# Minibinder variants against an archaeal Toprim domain-containing protein

The target was a Toprim domain-containing protein from Archaea.

Target sequence: MSTRDGLPDWVDERARRAGPPDREIRFRAAAKAIAESILRNRPSKGAPDCPVVVEGIKDERALRVLGFSGTIEKVNRGWDRSRLVAYLYGTYGTRNIIDRGPSLILLMDWDRTGGRIQTNLRDRLMALDVPVDEDLRRVLLRVMKPEGRTVESLAPHAKSLAPMIEEQLEARG

Starting binder: MTELERLKEIHEEVLKQLARIQRMARQFEEEGQSEESVEFLRERARVLEGKAEYYKEKVEEQERADQ

Structure prediction before any mutation:
Amino acid sequence: MSTRDGLPDWVDERARRAGPPDREIRFRAAAKAIAESILRNRPSKGAPDCPVVVEGIKDERALRVLGFSGTIEKVNRGWDRSRLVAYLYGTYGTRNIIDRGPSLILLMDWDRTGGRIQTNLRDRLMALDVPVDEDLRRVLLRVMKPEGRTVESLAPHAKSLAPMIEEQLEARG
Amino acid sequence: MTELERLKEIHEEVLKQLARIQRMARQFEEEGQSEESVEFLRERARVLEGKAEYYKEKVEEQERADQ
């Protein structure tokens, strides 16, 4: 091992390769994306109240633990896909009326089944000129795979994520 | 666009959303859909009614401020 005298470079490199520091970097990226979506989801008067669309009730519960306080819509509600899409389009329109961004945040699980549902909903909504926000899912797919592939799998990590999310919410106002 | 125009557009859009959900609730009832599904839509309508009242008040406040 070639090390410089008096500078334990290998100690720093070894720490970066250990699990916790890598996990913390990933969790901070997740927390940033989560906080951005929490702000869009806020239901208070004058706030966007942009719904987050998830697969089921366990996913909704996970988002509540993470601090989402606005509308959460579930795909699994006993309705066929055409009726669900008509409801989403009719209820939320093509653009959020407050922030003018996408009218829906789509957050299916990032496993194979969730990916199929995500694509199907995106395609049906785009056919109605409804662009959807997929940024949260894209980030979680990139940084949270080691922990799990479902929205509900975020819940066990809420204690670690919560202070990072709060830091982001405070910085963004 | 003036703030008054912006608030009126929001209020109008909320009223359109409310009308669509009320129509969907009536259609679910007529089709014999579950009482749970009908009540879900009725509750969604009540939330939109509250939003409509909020933006109606904001429009009125802005009209007074512009005088």

All structures and binding changes described here were predicted by computation, not measured.

## 1. Phe28 to Tyr

Changing the binder's Phe28 to Tyr, in helix 1, was predicted to diminish binding. Both rings lay against target Trp79 and Arg83, so the contacts did not explain the loss. The added hydroxyl may have given up contact with water without finding a partner. The starting binder remained the working design.

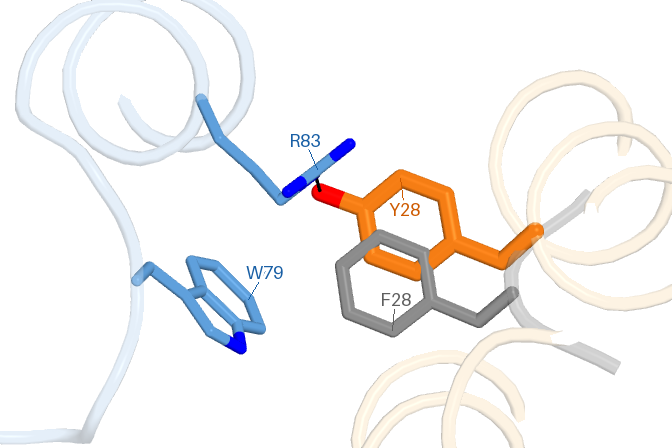
Phe28 to Tyr beside target Trp79 and Arg83, with the old side chain in gray, the new one in orange and target residues in blue. Each close-up shows one of several predicted models, with close polar atoms joined by dashes; the text counts only contacts that most of the models share.

## 2. His11 to Tyr and Gln17 to Lys

Together, His11 to Tyr and Gln17 to Lys in helix 1 diminished predicted binding. Neither residue at position 11 touched the target consistently. Lys17 kept the glutamine's contact with target Thr91 and added Tyr92, but binder Arg20 lost its hydrogen bond to the backbone of target Gly90. The lysine may have disturbed its neighbor one turn along the helix, though it was not tested alone. Both substitutions were dropped.

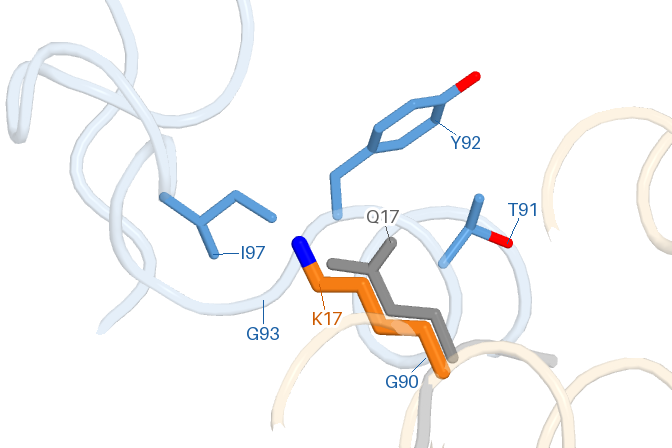
Gln17 to Lys, with target Gly90, Thr91 and Tyr92.

## 3. Arg20 to Phe and Ser37 to Val

Arg20 to Phe in helix 1, paired with Ser37 to Val in helix 2, was predicted to boost binding. Phe20 gave up the arginine's backbone hydrogen bond to target Gly90, but still rested on that residue and also met target Tyr87. Ser37 had hydrogen-bonded to target Trp79, which Val37 only grazed. Binder Met24 gained contact with that tryptophan as binder Phe40 lost it. Nonpolar packing may have outweighed the two lost hydrogen bonds, and the pair entered the working design.

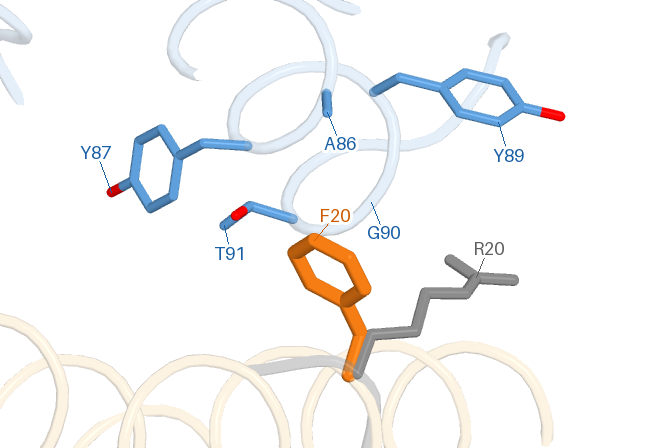
Arg20 to Phe, with target Ala86, Tyr87, Gly90 and Thr91.

## 4. Lys51 to Thr and Tyr55 to Val

Lys51 to Thr and Tyr55 to Val, both in helix 2, were predicted to diminish binding sharply. Lys51 had formed a salt bridge with target Asp49, and Tyr55 had brushed target Gly46 and Ile98. The candidate could not be placed reliably on the target, so its contacts were unknown. Removing the charge that paired with the aspartate was one plausible cause. Neither substitution was kept.

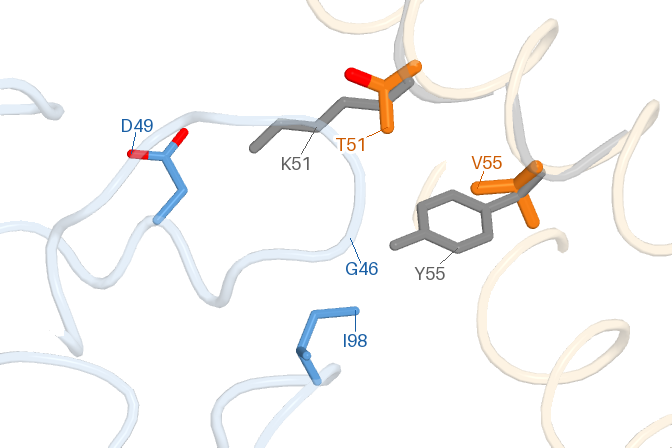
Lys51 to Thr and Tyr55 to Val, overlaid on the working design's pose near target Gly46, Asp49 and Ile98.

## 5. Glu13 to Leu

The helix 1 substitution Glu13 to Leu greatly diminished predicted binding. Both side chains rested against target Ile97, leaving the drop unexplained by contacts. Leucine might seem the natural partner for an isoleucine, but the glutamate's charge may have suited the wider surroundings better. Glu13 stayed.

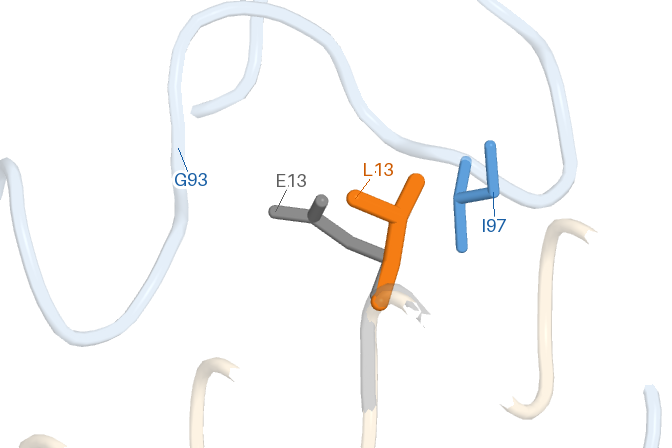
Glu13 to Leu, with target Gly93 and Ile97.

## 6. Tyr55 to Phe

Tyr55 to Phe in helix 2 left predicted binding about the same. The tyrosine had only skimmed target Gly46 and Ile98, whereas the phenylalanine settled against target Lys45 and Ile98. Binder Tyr54 also reached target Gly46. The extra contacts brought no clear benefit, and the working design kept Tyr55.

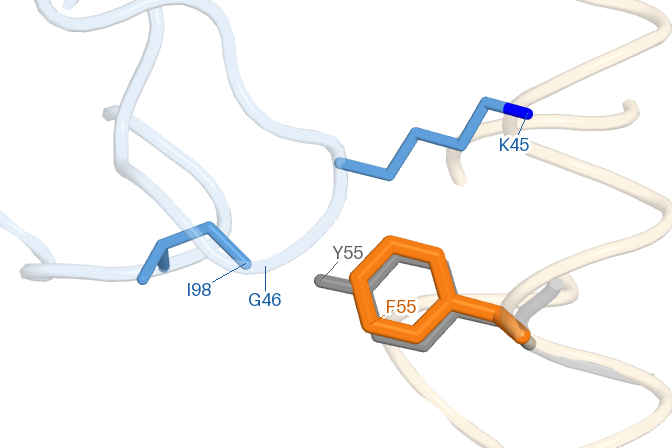
Tyr55 to Phe, with target Lys45, Gly46 and Ile98.

## 7. Val37 to Ile and Arg44 to Asp

A candidate carrying Val37 to Ile and Arg44 to Asp in helix 2 was predicted to diminish binding severely. Val37 had scarcely reached target Trp79, but Arg44 had made a salt bridge to target Glu73 and a hydrogen bond to target Tyr87. No dependable bound arrangement emerged for the candidate. Aspartate is much shorter than arginine and would tend to repel the glutamate, making it the likelier cause, although the substitutions were not separated. Both were discarded.

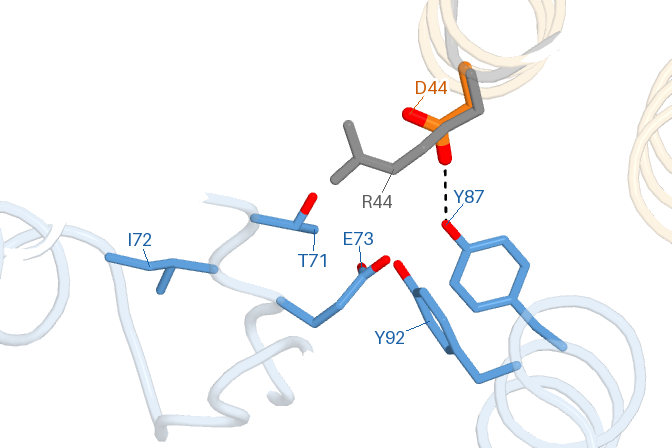
Arg44 to Asp, with target Glu73, Tyr87 and Tyr92.

## 8. Ile21 to Leu

Ile21 to Leu in helix 1 was predicted to boost binding. Both isomers sat against target Tyr87 and Thr91, so no new partner accounted for the gain. Leucine branches farther from the backbone and generally favors helices more, and either property may have improved the fit. Leu21 joined the working design.

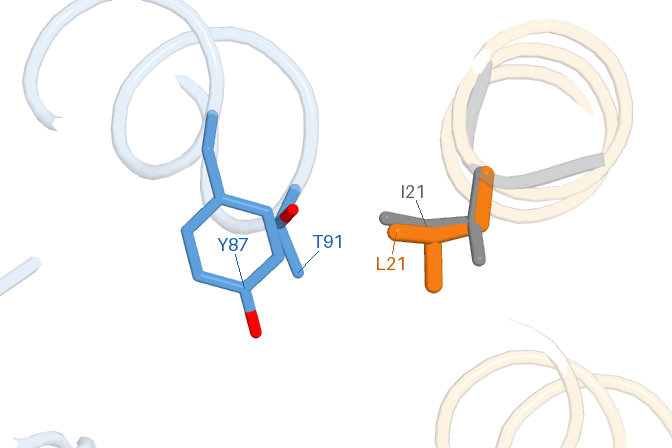
Ile21 to Leu, with target Tyr87 and Thr91.

## 9. Leu21 to Val and Tyr55 to Phe

Combining Leu21 to Val with Tyr55 to Phe diminished predicted binding by a wide margin. The shorter Val21 kept target Thr91 but no longer reached Tyr87. In the current working design, Tyr55 hydrogen-bonded to the backbone of target Gly46; Phe55 lacked that bond and lay against target Ile98. Phenylalanine had been tolerated in candidate 6, so the cost may have come from weakening two parts of the interface at once. The pair was dropped.

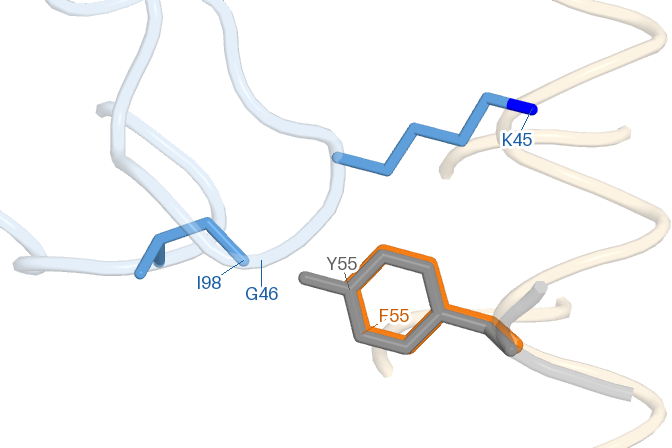
Tyr55 to Phe, with target Lys45, Gly46 and Ile98.

## 10. Met24 to Val and Tyr54 to Arg

With Met24 to Val in helix 1 and Tyr54 to Arg in helix 2, binding was predicted to diminish steeply. Met24 had touched target Trp79, Arg83 and Tyr87, while Tyr54 had rested on target Lys45. The candidate's placement was too uncertain to assign contacts. Valine may have been too short to span the methionine's partners, and arginine may have been repelled by the lysine. The working design was unchanged.

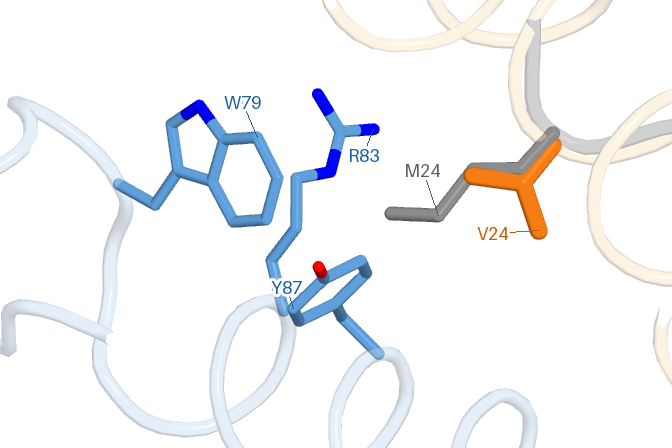
Met24 to Val, overlaid on the working design's pose near target Trp79, Arg83 and Tyr87.

## 11. Ile10 to Ala and Phe28 to Ile

Ile10 to Ala and Phe28 to Ile, far apart along helix 1, were predicted to diminish binding greatly. Ile10 had covered target Ile97 and Ile98, whereas alanine just grazed Ile97. Ile28 lost the ring's contact with target Trp79 and hardly met Arg83, which also lost its salt bridge to binder Glu31. Binder Phe40 regained target Trp79, but this apparently could not offset thinner packing at both ends. Neither substitution was retained.

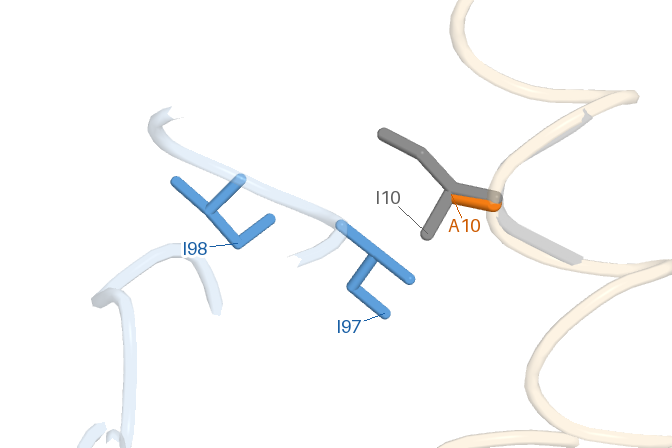
Ile10 to Ala, with target Ile97 and Ile98.

## 12. Leu48 to Lys and Tyr55 to Trp

Leu48 to Lys and Tyr55 to Trp in helix 2 together boosted predicted binding. Leu48 had made no lasting contact, but Lys48 hydrogen-bonded to the backbone of target Thr91. Trp55 exchanged the tyrosine's bond to target Gly46 for one to the backbone of target Lys45, and its larger ring lay against Gly46 and Ile98. Binder Gln17 also gained packing and a backbone hydrogen bond with target Tyr92. Either substitution could have supplied the gain, and both entered the working design.

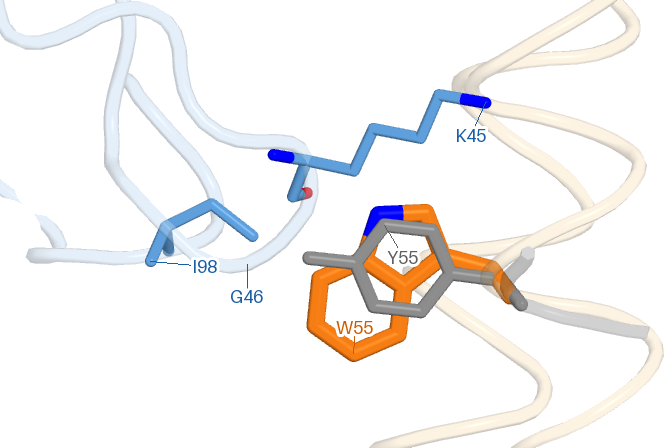
Tyr55 to Trp, with target Lys45, Gly46 and Ile98.

## 13. Leu21 to Val and Ala65 to Glu

Leu21 to Val with Ala65 to Glu made little difference to predicted binding. Val21 again lost target Tyr87 and kept Thr91, against which binder Lys48 now also packed. Position 65, near the end of helix 2, had no stable contact in either form. Unlike in candidate 9, valine was tolerated, perhaps because Lys48 and Trp55 supported the interface. The pair was not carried forward.

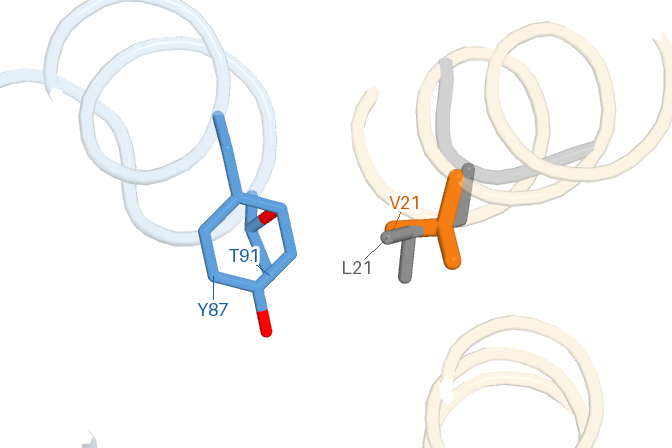
Leu21 to Val, with target Tyr87 and Thr91.

## 14. Glu31 to Ala and Tyr54 to Arg

Glu31 to Ala in helix 1 and Tyr54 to Arg in helix 2 were predicted to diminish binding. Alanine removed the salt bridge to target Arg83, and Arg54 lost the tyrosine's contacts with target Lys45 and Gly46. Binder Trp55 lost its hold on those same two residues, and binder Ile10 parted from target Ile98. Either substitution could have been responsible, and both were dropped.

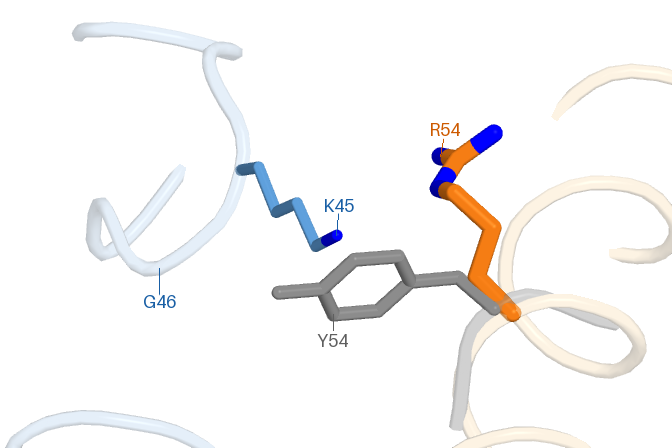
Tyr54 to Arg, with target Lys45 and Gly46.

## 15. Gly50 to Tyr

After Gly50 to Tyr in helix 2, predicted binding was essentially unchanged. Despite its bulk, tyrosine made only the glancing contact with target Lys45 that glycine had. Binder Trp55 lost its backbone hydrogen bond to that lysine, suggesting that the bond was dispensable. The working design kept Gly50.

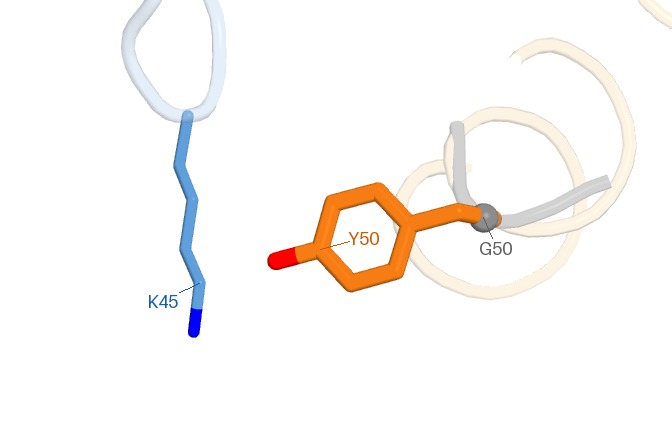
Gly50 to Tyr, with target Lys45.

## 16. Ile10 to Met

Ile10 to Met in helix 1 was predicted to leave binding roughly level. Methionine held on to target Ile98 but not Ile97. Binder Lys48 gained packing against target Thr91, while binder Trp55 lost its bond to target Lys45 and its contact with Gly46. Another sizable nonpolar side chain thus seemed acceptable here, but Ile10 stayed.

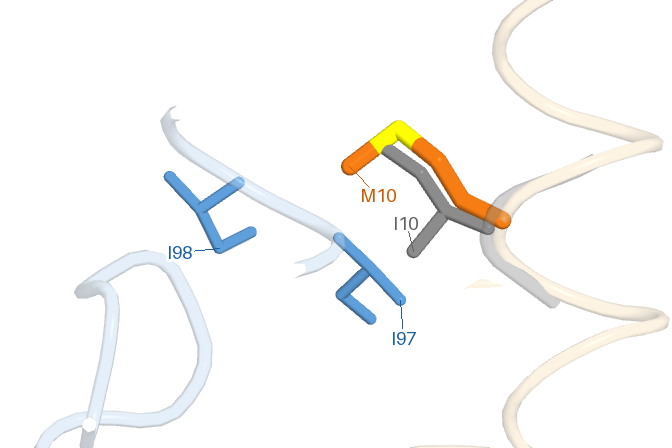
Ile10 to Met, with target Ile97 and Ile98.

## 17. Phe20 to Val and Glu31 to Trp

Phe20 to Val and Glu31 to Trp in helix 1 were predicted to diminish binding heavily. Val20 still touched target Gly90 but fell short of Tyr87, and Trp31 replaced the salt bridge to target Arg83 with a marginal contact. Binder Lys48 and Trp55 lost their hydrogen bonds to the target backbone, although binder Gln17 gained one to target Thr91. The missing ring and charge may both have mattered. The pair was discarded.

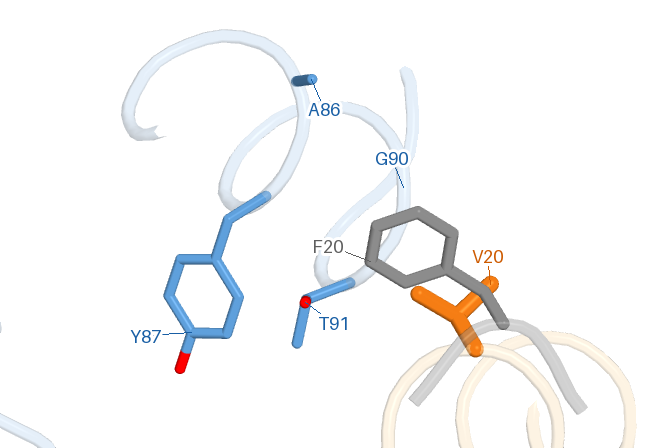
Phe20 to Val, with target Ala86, Tyr87, Gly90 and Thr91.

## The resulting design and what the predictions favored

Candidate 12 was the best design overall and was predicted to bind far better than the start. It carried Arg20 to Phe, Ile21 to Leu, Ser37 to Val, Leu48 to Lys and Tyr55 to Trp, and its interface was modelled with confidence.

Final binder: MTELERLKEIHEEVLKQLAFLQRMARQFEEEGQSEEVVEFLRERARVKEGKAEYWKEKVEEQERADQ

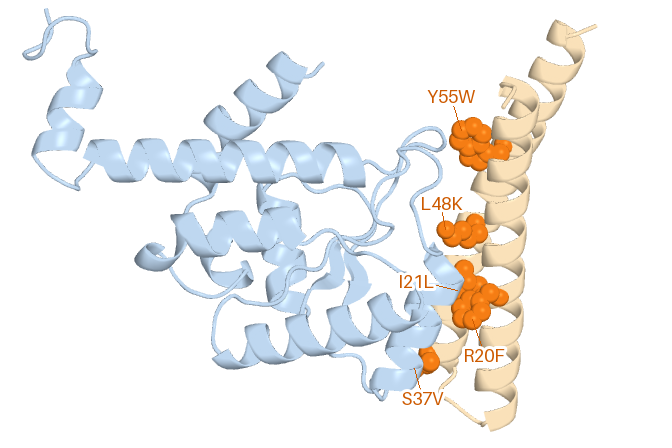
The final complex, with the target in pale blue, the binder in pale orange and side chains that differ from the start as orange spheres.

The predictions favored a nonpolar cluster around target Tyr87, formed by binder Phe20, Leu21, Met24, Phe40 and Leu41, with leucine preferred over isoleucine at 21. Against target Trp79 and Arg83, binder position 28 did better as phenylalanine than as tyrosine. At the other end, the favored design placed a sizable nonpolar residue at 10 against target Ile97 and Ile98, and aromatic rings at 54 and 55 near target Lys45 and Gly46.

Around this packing, it paired binder Glu31, Arg44 and Lys51 with target Arg83, Glu73 and Asp49, respectively, while binder Gln17 and Lys48 offered long polar side chains to the target backbone. Every candidate that replaced one of the three salt-bridging residues diminished predicted binding, though each carried a second substitution.

The predictions also argued against leucine at 13 and, on the evidence of paired substitutions, against arginine at 54 or smaller side chains at 10, 20, 24 and 28. Valine at 21 was tolerated in only one of two settings, and extra bulk at 50 brought no predicted benefit.